# Shaping a minibinder for N-alpha-acetyltransferase 40

The target was N-alpha-acetyltransferase 40 from Debaryomycetaceae.

Target sequence: MSFSFELDGEKFSEFNEEDFDLMETIAEDLCLNRVTPIDLDEEFEFHCEPSHNIAEEEIFRFIDVIDDNIGHLYLRCKGADWKDDKEDELTEPGLIYIWFTREEELVGFDCFKLCLDDDNKMVLYLYEIHLTEEYQCQHFGGKLIAEFHNLAKKLKDSNHDLYKHLEGTGLTVFTDNLSALNWYENLGYKLTEASPQDKTLRNGKNVKPDYYLMRRPL

Starting binder: MRLIIYDENGEVLFDSETNTLADKAGTPAFMYSARAFYRAMIPGLSPEDKAALRAIYRDLRRLYRELRAR

Predicted complex (target, then binder):
Amino acid sequence: MSFSFELDGEKFSEFNEEDFDLMETIAEDLCLNRVTPIDLDEEFEFHCEPSHNIAEEEIFRFIDVIDDNIGHLYLRCKGADWKDDKEDELTEPGLIYIWFTREEELVGFDCFKLCLDDDNKMVLYLYEIHLTEEYQCQHFGGKLIAEFHNLAKKLKDSNHDLYKHLEGTGLTVFTDNLSALNWYENLGYKLTEASPQDKTLRNGKNVKPDYYLMRRPL
Amino acid sequence: MRLIIYDENGEVLFDSETNTLADKAGTPAFMYSARAFYRAMIPGLSPEDKAALRAIYRDLRRLYRELRAR
């Protein structure tokens, strides 16, 4: 099936492939059948939805939390348009959101996607994990990422023809986000082969890339 | 700015001017194609036109979400 587009009178054609159904099917299966509600706190309300079911206003709320926490890193590394690019990324097909509210206020969220990483390893790829300032440093982050790892283990251990090939969890981390980098290293994450690497200049200086790609085996 | 999306037969599936989405456009294949178009066009646009196309795409996403929920 093909579609054509007309933008202000100019016409375009595009080729479309059947594999696009798979991304939404996986995200819906994970949310409906594989993720179990996480008991983070008795006062928190649990939510899980694929990206295609999330209203724009919620996406903007998630981006605001990202901005509050590490927006300065995105601005430095990606430039002034980073929020628009992030919106495009955070509305990708196949992305799954888990978030918590207390009295309708956002506590925190994570979002992830089943995909092949840059080394062609099948992973759950953690796009973002954040708590609002009020809920930071209370061990909730550790619970969120532990449940993310538990989900990956559960999927790997299932008899599902696709998920049984899961090899780990993956993520990207800014190199100057030292607390996050140390946190992930302590959880067993290691740089992937495809990760940008440090360079040693002829004068002996060590120059770090903007980010690392990391993976944790199951 | 106005975006129109047609099926193989030339029938309108989406028109940004009326904010209408045909029932048969409620498929992942449609949204993936629309997203692919959107992402291809954004880099070449002026800041003003980027904002306009982003607004159209947000409306399309909303209409698609509402259609799928029915």

Every structure and binding outcome here was computed, and none was measured.

## The helices and nearby loops

The first mutant put glutamine in place of Arg54, a residue on the binder's second helix that formed salt bridges with the target's Asp84, Asp85 and Asp88. The change hurt predicted binding. No reliable pose emerged, but a neutral amide was probably a poor substitute for a positive charge beside that acidic cluster.

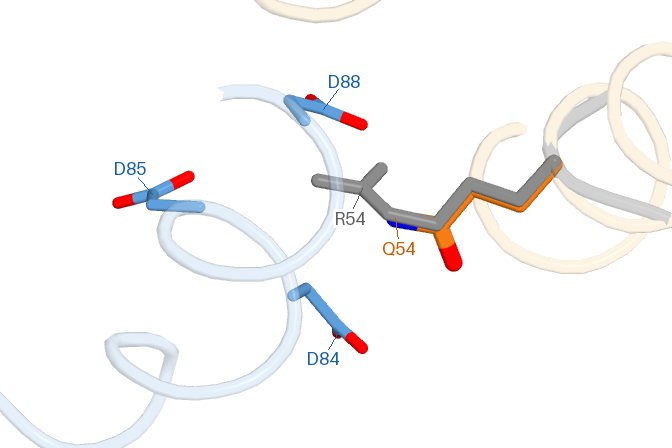
Glutamine (orange) in place of Arg54 (gray), overlaid on the parent's pose, with target Asp84, Asp85 and Asp88 (blue). Only one of the repeated predictions is pictured each time, with dashes for its possible hydrogen bonds; the description keeps to bonds found in a majority of the models.

Next came aspartate in place of Asn9 and alanine in place of Gly26, both loop positions without lasting target contacts. The prediction was a probable wash, and neither was kept. Both new residues also stayed clear of the target, which likely explained the indifference.

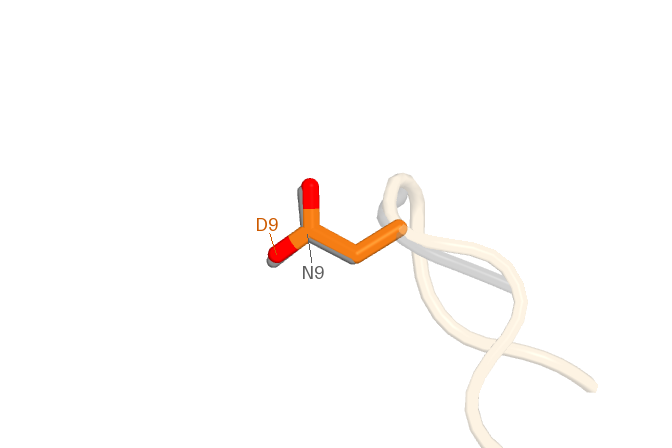
Aspartate in place of Asn9, with no target residue near enough to draw.

Aspartate in place of Pro28 was paired with valine in place of Ala34. On the first helix, the proline had rested against target Asp21 and Glu24, while the alanine grazed target Phe5. The model suggested that the pair severely hindered recognition. The pose was uncertain, so charge repulsion at position 28 and crowding at 34 remained only possibilities.

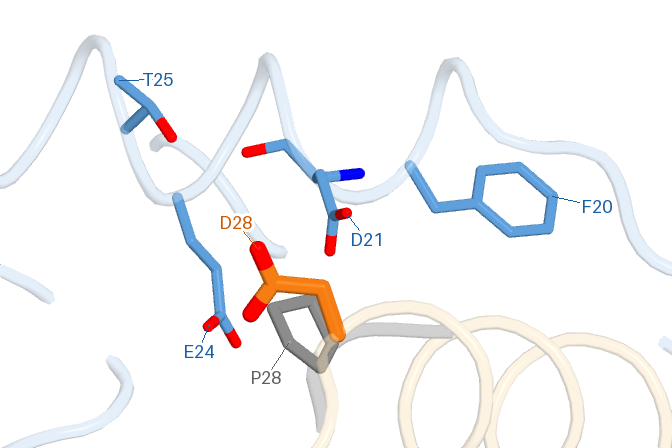
Aspartate in place of Pro28, overlaid on the parent's pose near target Phe20, Asp21, Glu24 and Thr25.

Tyrosine in place of Arg35 altered a residue that hydrogen-bonded to the backbone of target Asp88 and lay against target Glu92 and Pro93. The predicted result was a large improvement in binding, and this mutant became the parent sequence. Tyrosine kept those contacts, while binder Arg39 gained contact with target Asp88, and binder Tyr64 with target His52. A flat ring may have fitted the proline surface better than a flexible arginine.

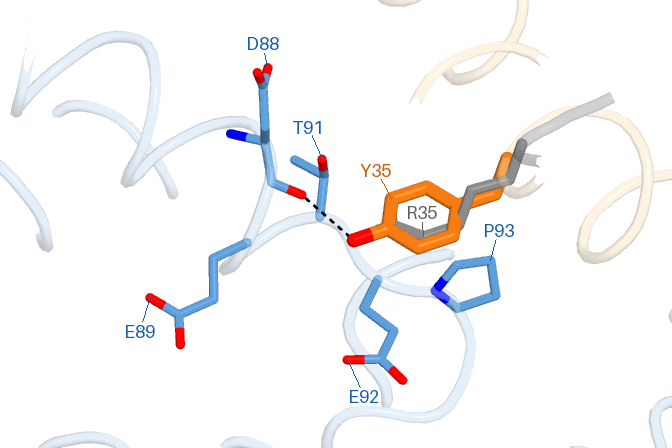
Tyrosine in place of Arg35, beside target Asp88, Glu92 and Pro93.

## Where the helices met the target

Asparagine in place of Arg61 came with leucine in place of Arg65. Arg61 had bonded to the target's Ser51 and Ile54 backbones, paired with its Glu56 and touched its Thr91; Arg65 had lain along target Asn53 and Ala55. As I read the prediction, this was a heavy loss for binding. Asparagine instead hydrogen-bonded to target His165, which leucine only brushed. The shorter side chains probably could not sustain the original network, though their effects were not separated.

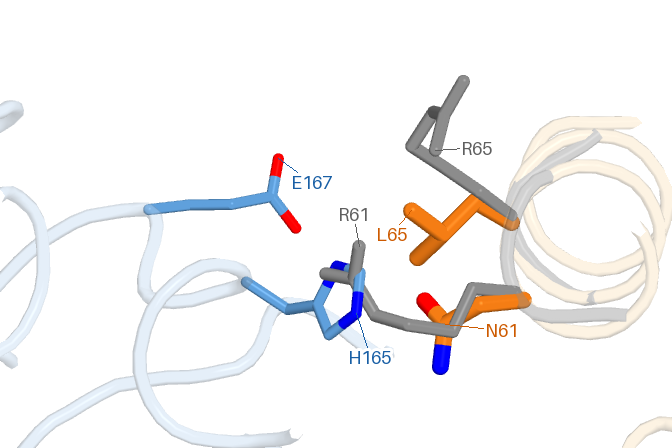
Asparagine and leucine in place of Arg61 and Arg65, near target His165 and Glu167, with the parent overlaid on the new pose.

Another mutant combined aspartate in place of Ala29, which touched target Phe3, with leucine in place of Arg58, which contacted target Glu56 and Phe60 and paired with target Glu87. The changes badly hurt modelled binding. The binder shifted, leaving aspartate skimming the target's Phe3 and leucine its Glu49 and Asn53. Both mutations made the binder more negative, plausibly a liability against so acidic a surface.

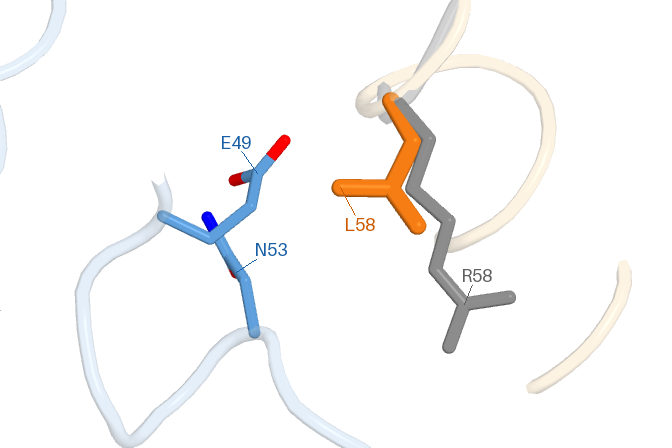
Leucine in place of Arg58, near target Glu49 and Asn53, with the parent overlaid on the new pose.

Arginine in place of Ala29, again beside target Phe3, was tried with leucine in place of Ile42, which grazed target Asp88. The computed verdict was a probable improvement, and both entered the parent sequence. Arginine lay against the target's Phe3 and Phe20 and formed salt bridges with its Glu14 and Asp21, while leucine stayed peripheral. Arginine's long, positively tipped chain made it the likelier contributor, but it was never tested alone.

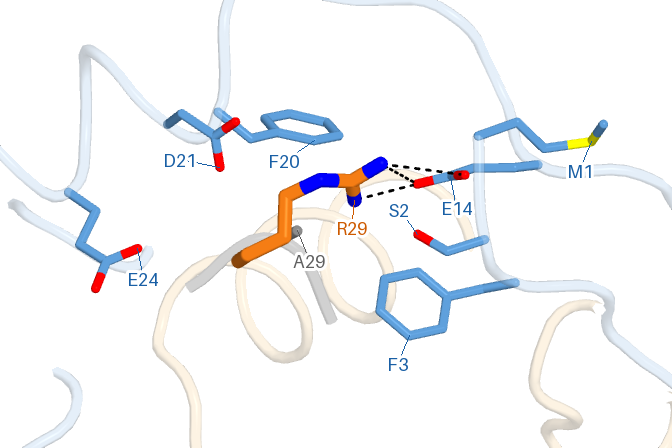
Arginine in place of Ala29, among target Phe3, Glu14, Phe20 and Asp21.

Arginine in place of Ala51 changed a second-helix site with no persistent target contact. The model suggested that recognition was essentially unaffected, and alanine stayed. The arginine found no partner, hinting that positive charge needed proper placement to matter.

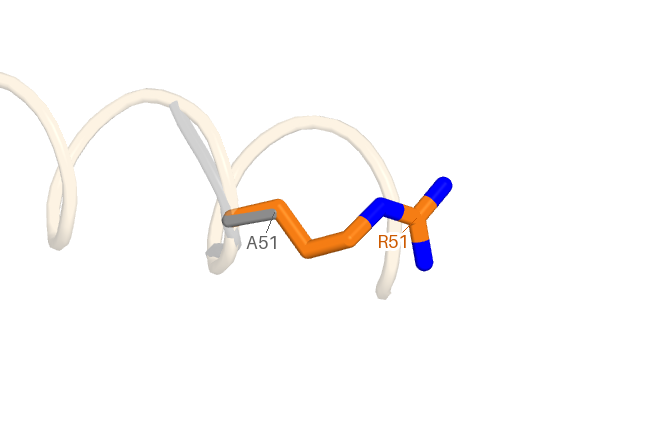
Arginine in place of Ala51, with no target residue within drawing range.

Lysine in place of Ala40 lengthened a side chain that sat against target Phe15. The expected result was better binding, and lysine joined the parent sequence. It still touched Phe15; elsewhere, binder Pro28 met target His52 and binder Arg68 lost its salt bridge to target Glu28. These contacts did not clearly explain the gain.

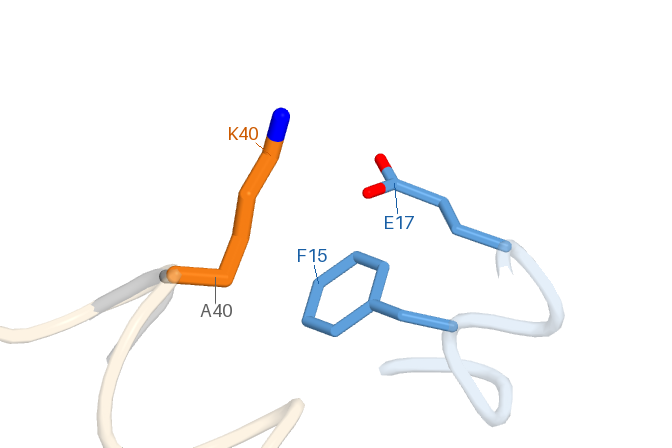
Lysine in place of Ala40, beside target Phe15 and Glu17.

## The target's N-terminal region and acidic face

Tyrosine in place of Glu8 changed a loop residue whose backbone hydrogen-bonded to that of target Ser2. The way I saw the prediction, it was a major loss for binding. The bond survived and the ring touched target Met1, but binder Arg29 lost its salt bridge to target Glu14, and binder Pro28 left target His52. The bulky ring may have disturbed how the helices sat.

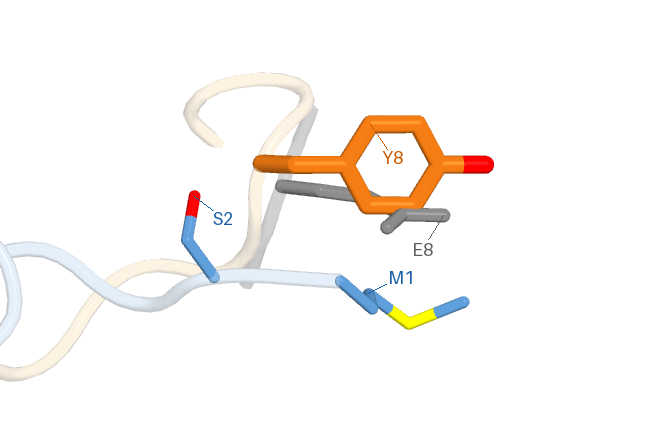
Tyrosine in place of Glu8, beside target Met1 and Ser2.

Arginine in place of Tyr32 replaced a ring nestled among target Phe20, Met23, Glu24, Pro93 and Gly94 and bonded to the Met23 backbone. The change sharply hurt predicted binding. Arginine paired with target Asp21 but gave up Met23, Pro93 and Gly94, while binder Arg29 lost its own Asp21 bridge. The arginines apparently competed for one partner, with the ring's broad packing sacrificed too.

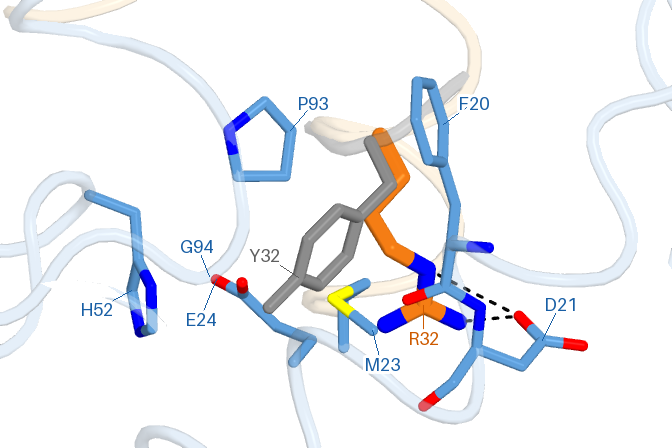
Arginine in place of Tyr32, among target Phe20, Asp21, Met23, Glu24 and Pro93.

Phenylalanine in place of Leu42 accompanied valine in place of Arg58. The leucine had brushed target Asp88, and the arginine had engaged target Glu56 and Glu87. The computed verdict was a probable impairment, and a large one. Phenylalanine made no lasting contact, and valine scarcely reached Glu56. Both mutants lacking Arg58 lost the Glu87 salt bridge, a plausible cause, although each carried a second mutation.

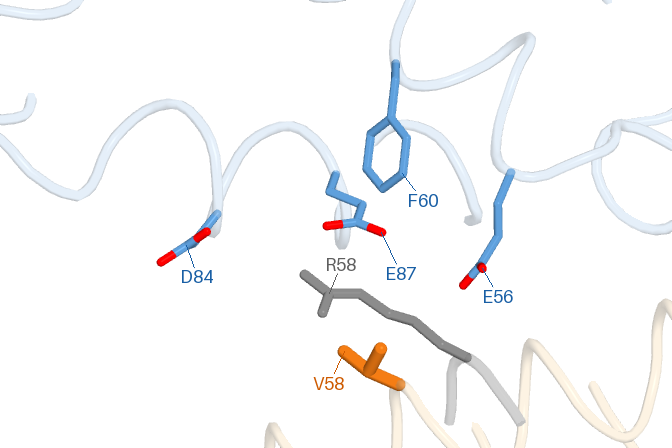
Valine in place of Arg58, near target Glu56, Phe60, Asp84 and Glu87.

Isoleucine in place of Met41 altered a contact with target Phe12 and Phe15. The model suggested little effect on recognition, so methionine remained. Isoleucine touched both rings, and this greasy patch seemed to accept either hydrophobic shape.

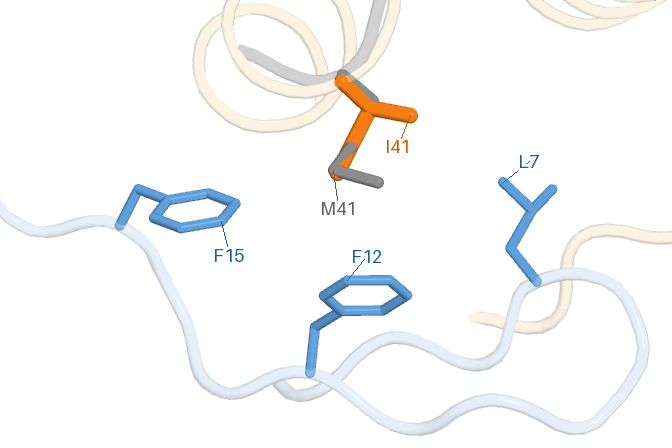
Isoleucine in place of Met41, beside target Leu7, Phe12 and Phe15.

## The end of the second helix

Arginine in place of Tyr64 exchanged a ring that leaned on target His52. The predicted result was a loss of binding. Arginine formed a salt bridge with target Glu24 instead, while binder Pro28 parted from target His52 and binder Arg29 from target Phe20. The new charge pair presumably did not repay the lost packing.

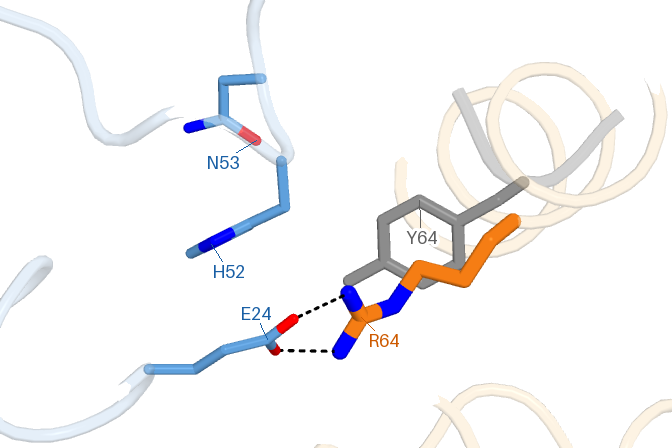
Arginine in place of Tyr64, near target Glu24, His52 and Asn53.

Lysine in place of Arg65 changed the residue lying along target Asn53, Ile54 and Ala55. To my eye, the prediction showed a steep loss for binding. Lysine still touched Ile54 and Ala55 and hydrogen-bonded to the Asn53 backbone. Arginine's broad, flat tip may have fitted better, but the contacts left the size of the drop unexplained.

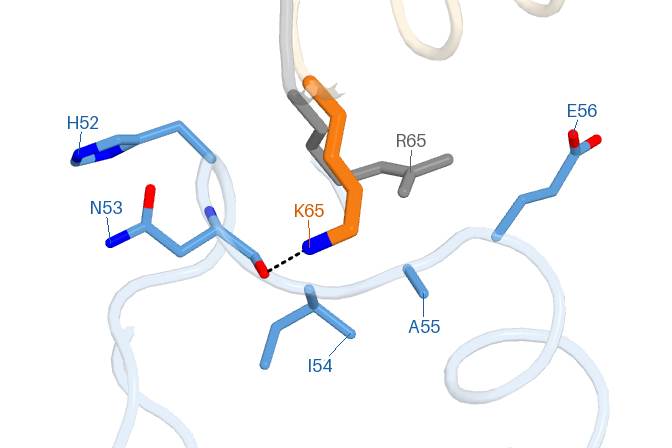
Lysine in place of Arg65, along target Asn53, Ile54 and Ala55.

## The paired strand and its loop

Aspartate in place of Glu8 revisited the backbone link to target Ser2. The change was neutral for predicted binding and was not kept. The link persisted, as it had with tyrosine, so the difference between them probably lay in a small acidic side chain being easier to accommodate.

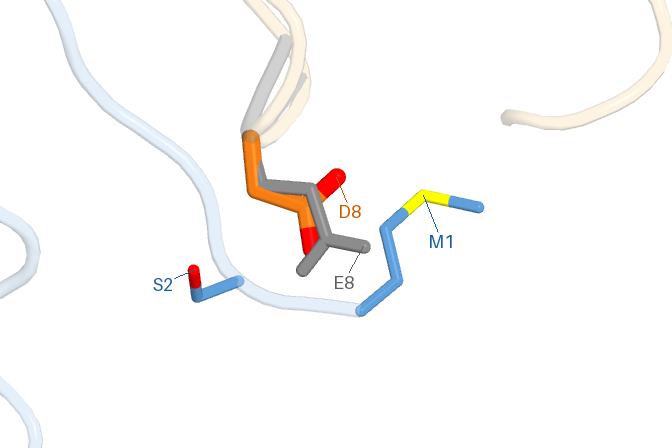
Aspartate in place of Glu8, beside target Met1 and Ser2.

Glutamine in place of Tyr6 changed a strand residue that paired backbones with target Ser4 and hydrogen-bonded to target Glu6. The modelled verdict was a probable severe impairment. No dependable pose was available to explain it, though glutamine may have lacked tyrosine's reach and preference for strands.

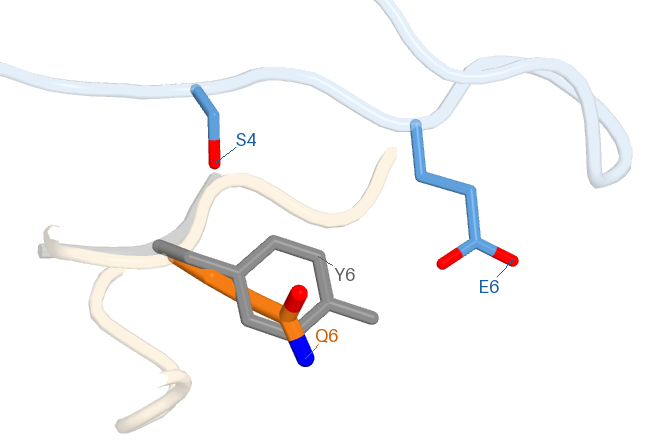
Glutamine in place of Tyr6, overlaid on the parent's pose beside target Ser4 and Glu6.

## The whole interface

The best design carried Arg29, Tyr35, Lys40 and Leu42. It was predicted to bind far better than the starting binder, with a confidently modelled interface.

Final binder: MRLIIYDENGEVLFDSETNTLADKAGTPRFMYSAYAFYRKMLPGLSPEDKAALRAIYRDLRRLYRELRAR

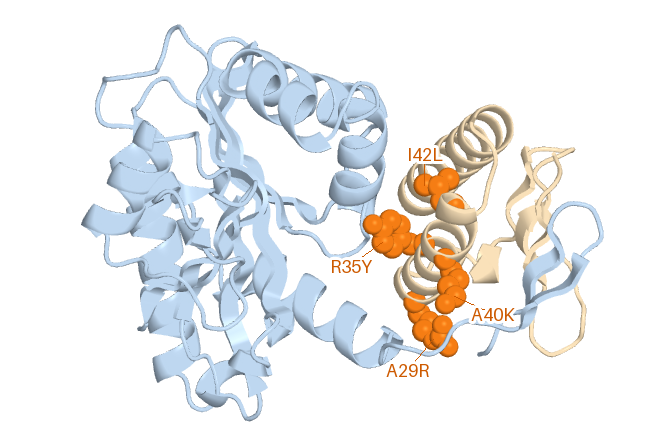
The final complex, with the target pale blue, the binder pale orange and the mutated side chains as orange spheres.

The predictions favored a binder strand paired with the target's N-terminal strand, with tyrosine at binder position 6. On the first helix, they favored aromatic rings at 32 and 35 around target Pro93, and probably arginine at 29, reaching target Glu14 and Asp21. Binder Phe37, Lys40 and either methionine or isoleucine at 41 covered the target's phenylalanine patch. On the second helix, they favored Arg54 and probably Arg58 and Arg61 facing the target's acids, with Tyr64 and Arg65 against target residues 52 to 55.

The predictions argued against stripping those arginines, trading Tyr32 or Tyr64 for a salt bridge, or putting a bulky ring at binder position 8. Less certainly, they also disfavored acids at binder positions 28 and 29. Added positive charge appeared useful only where it reached the target without sacrificing existing packing.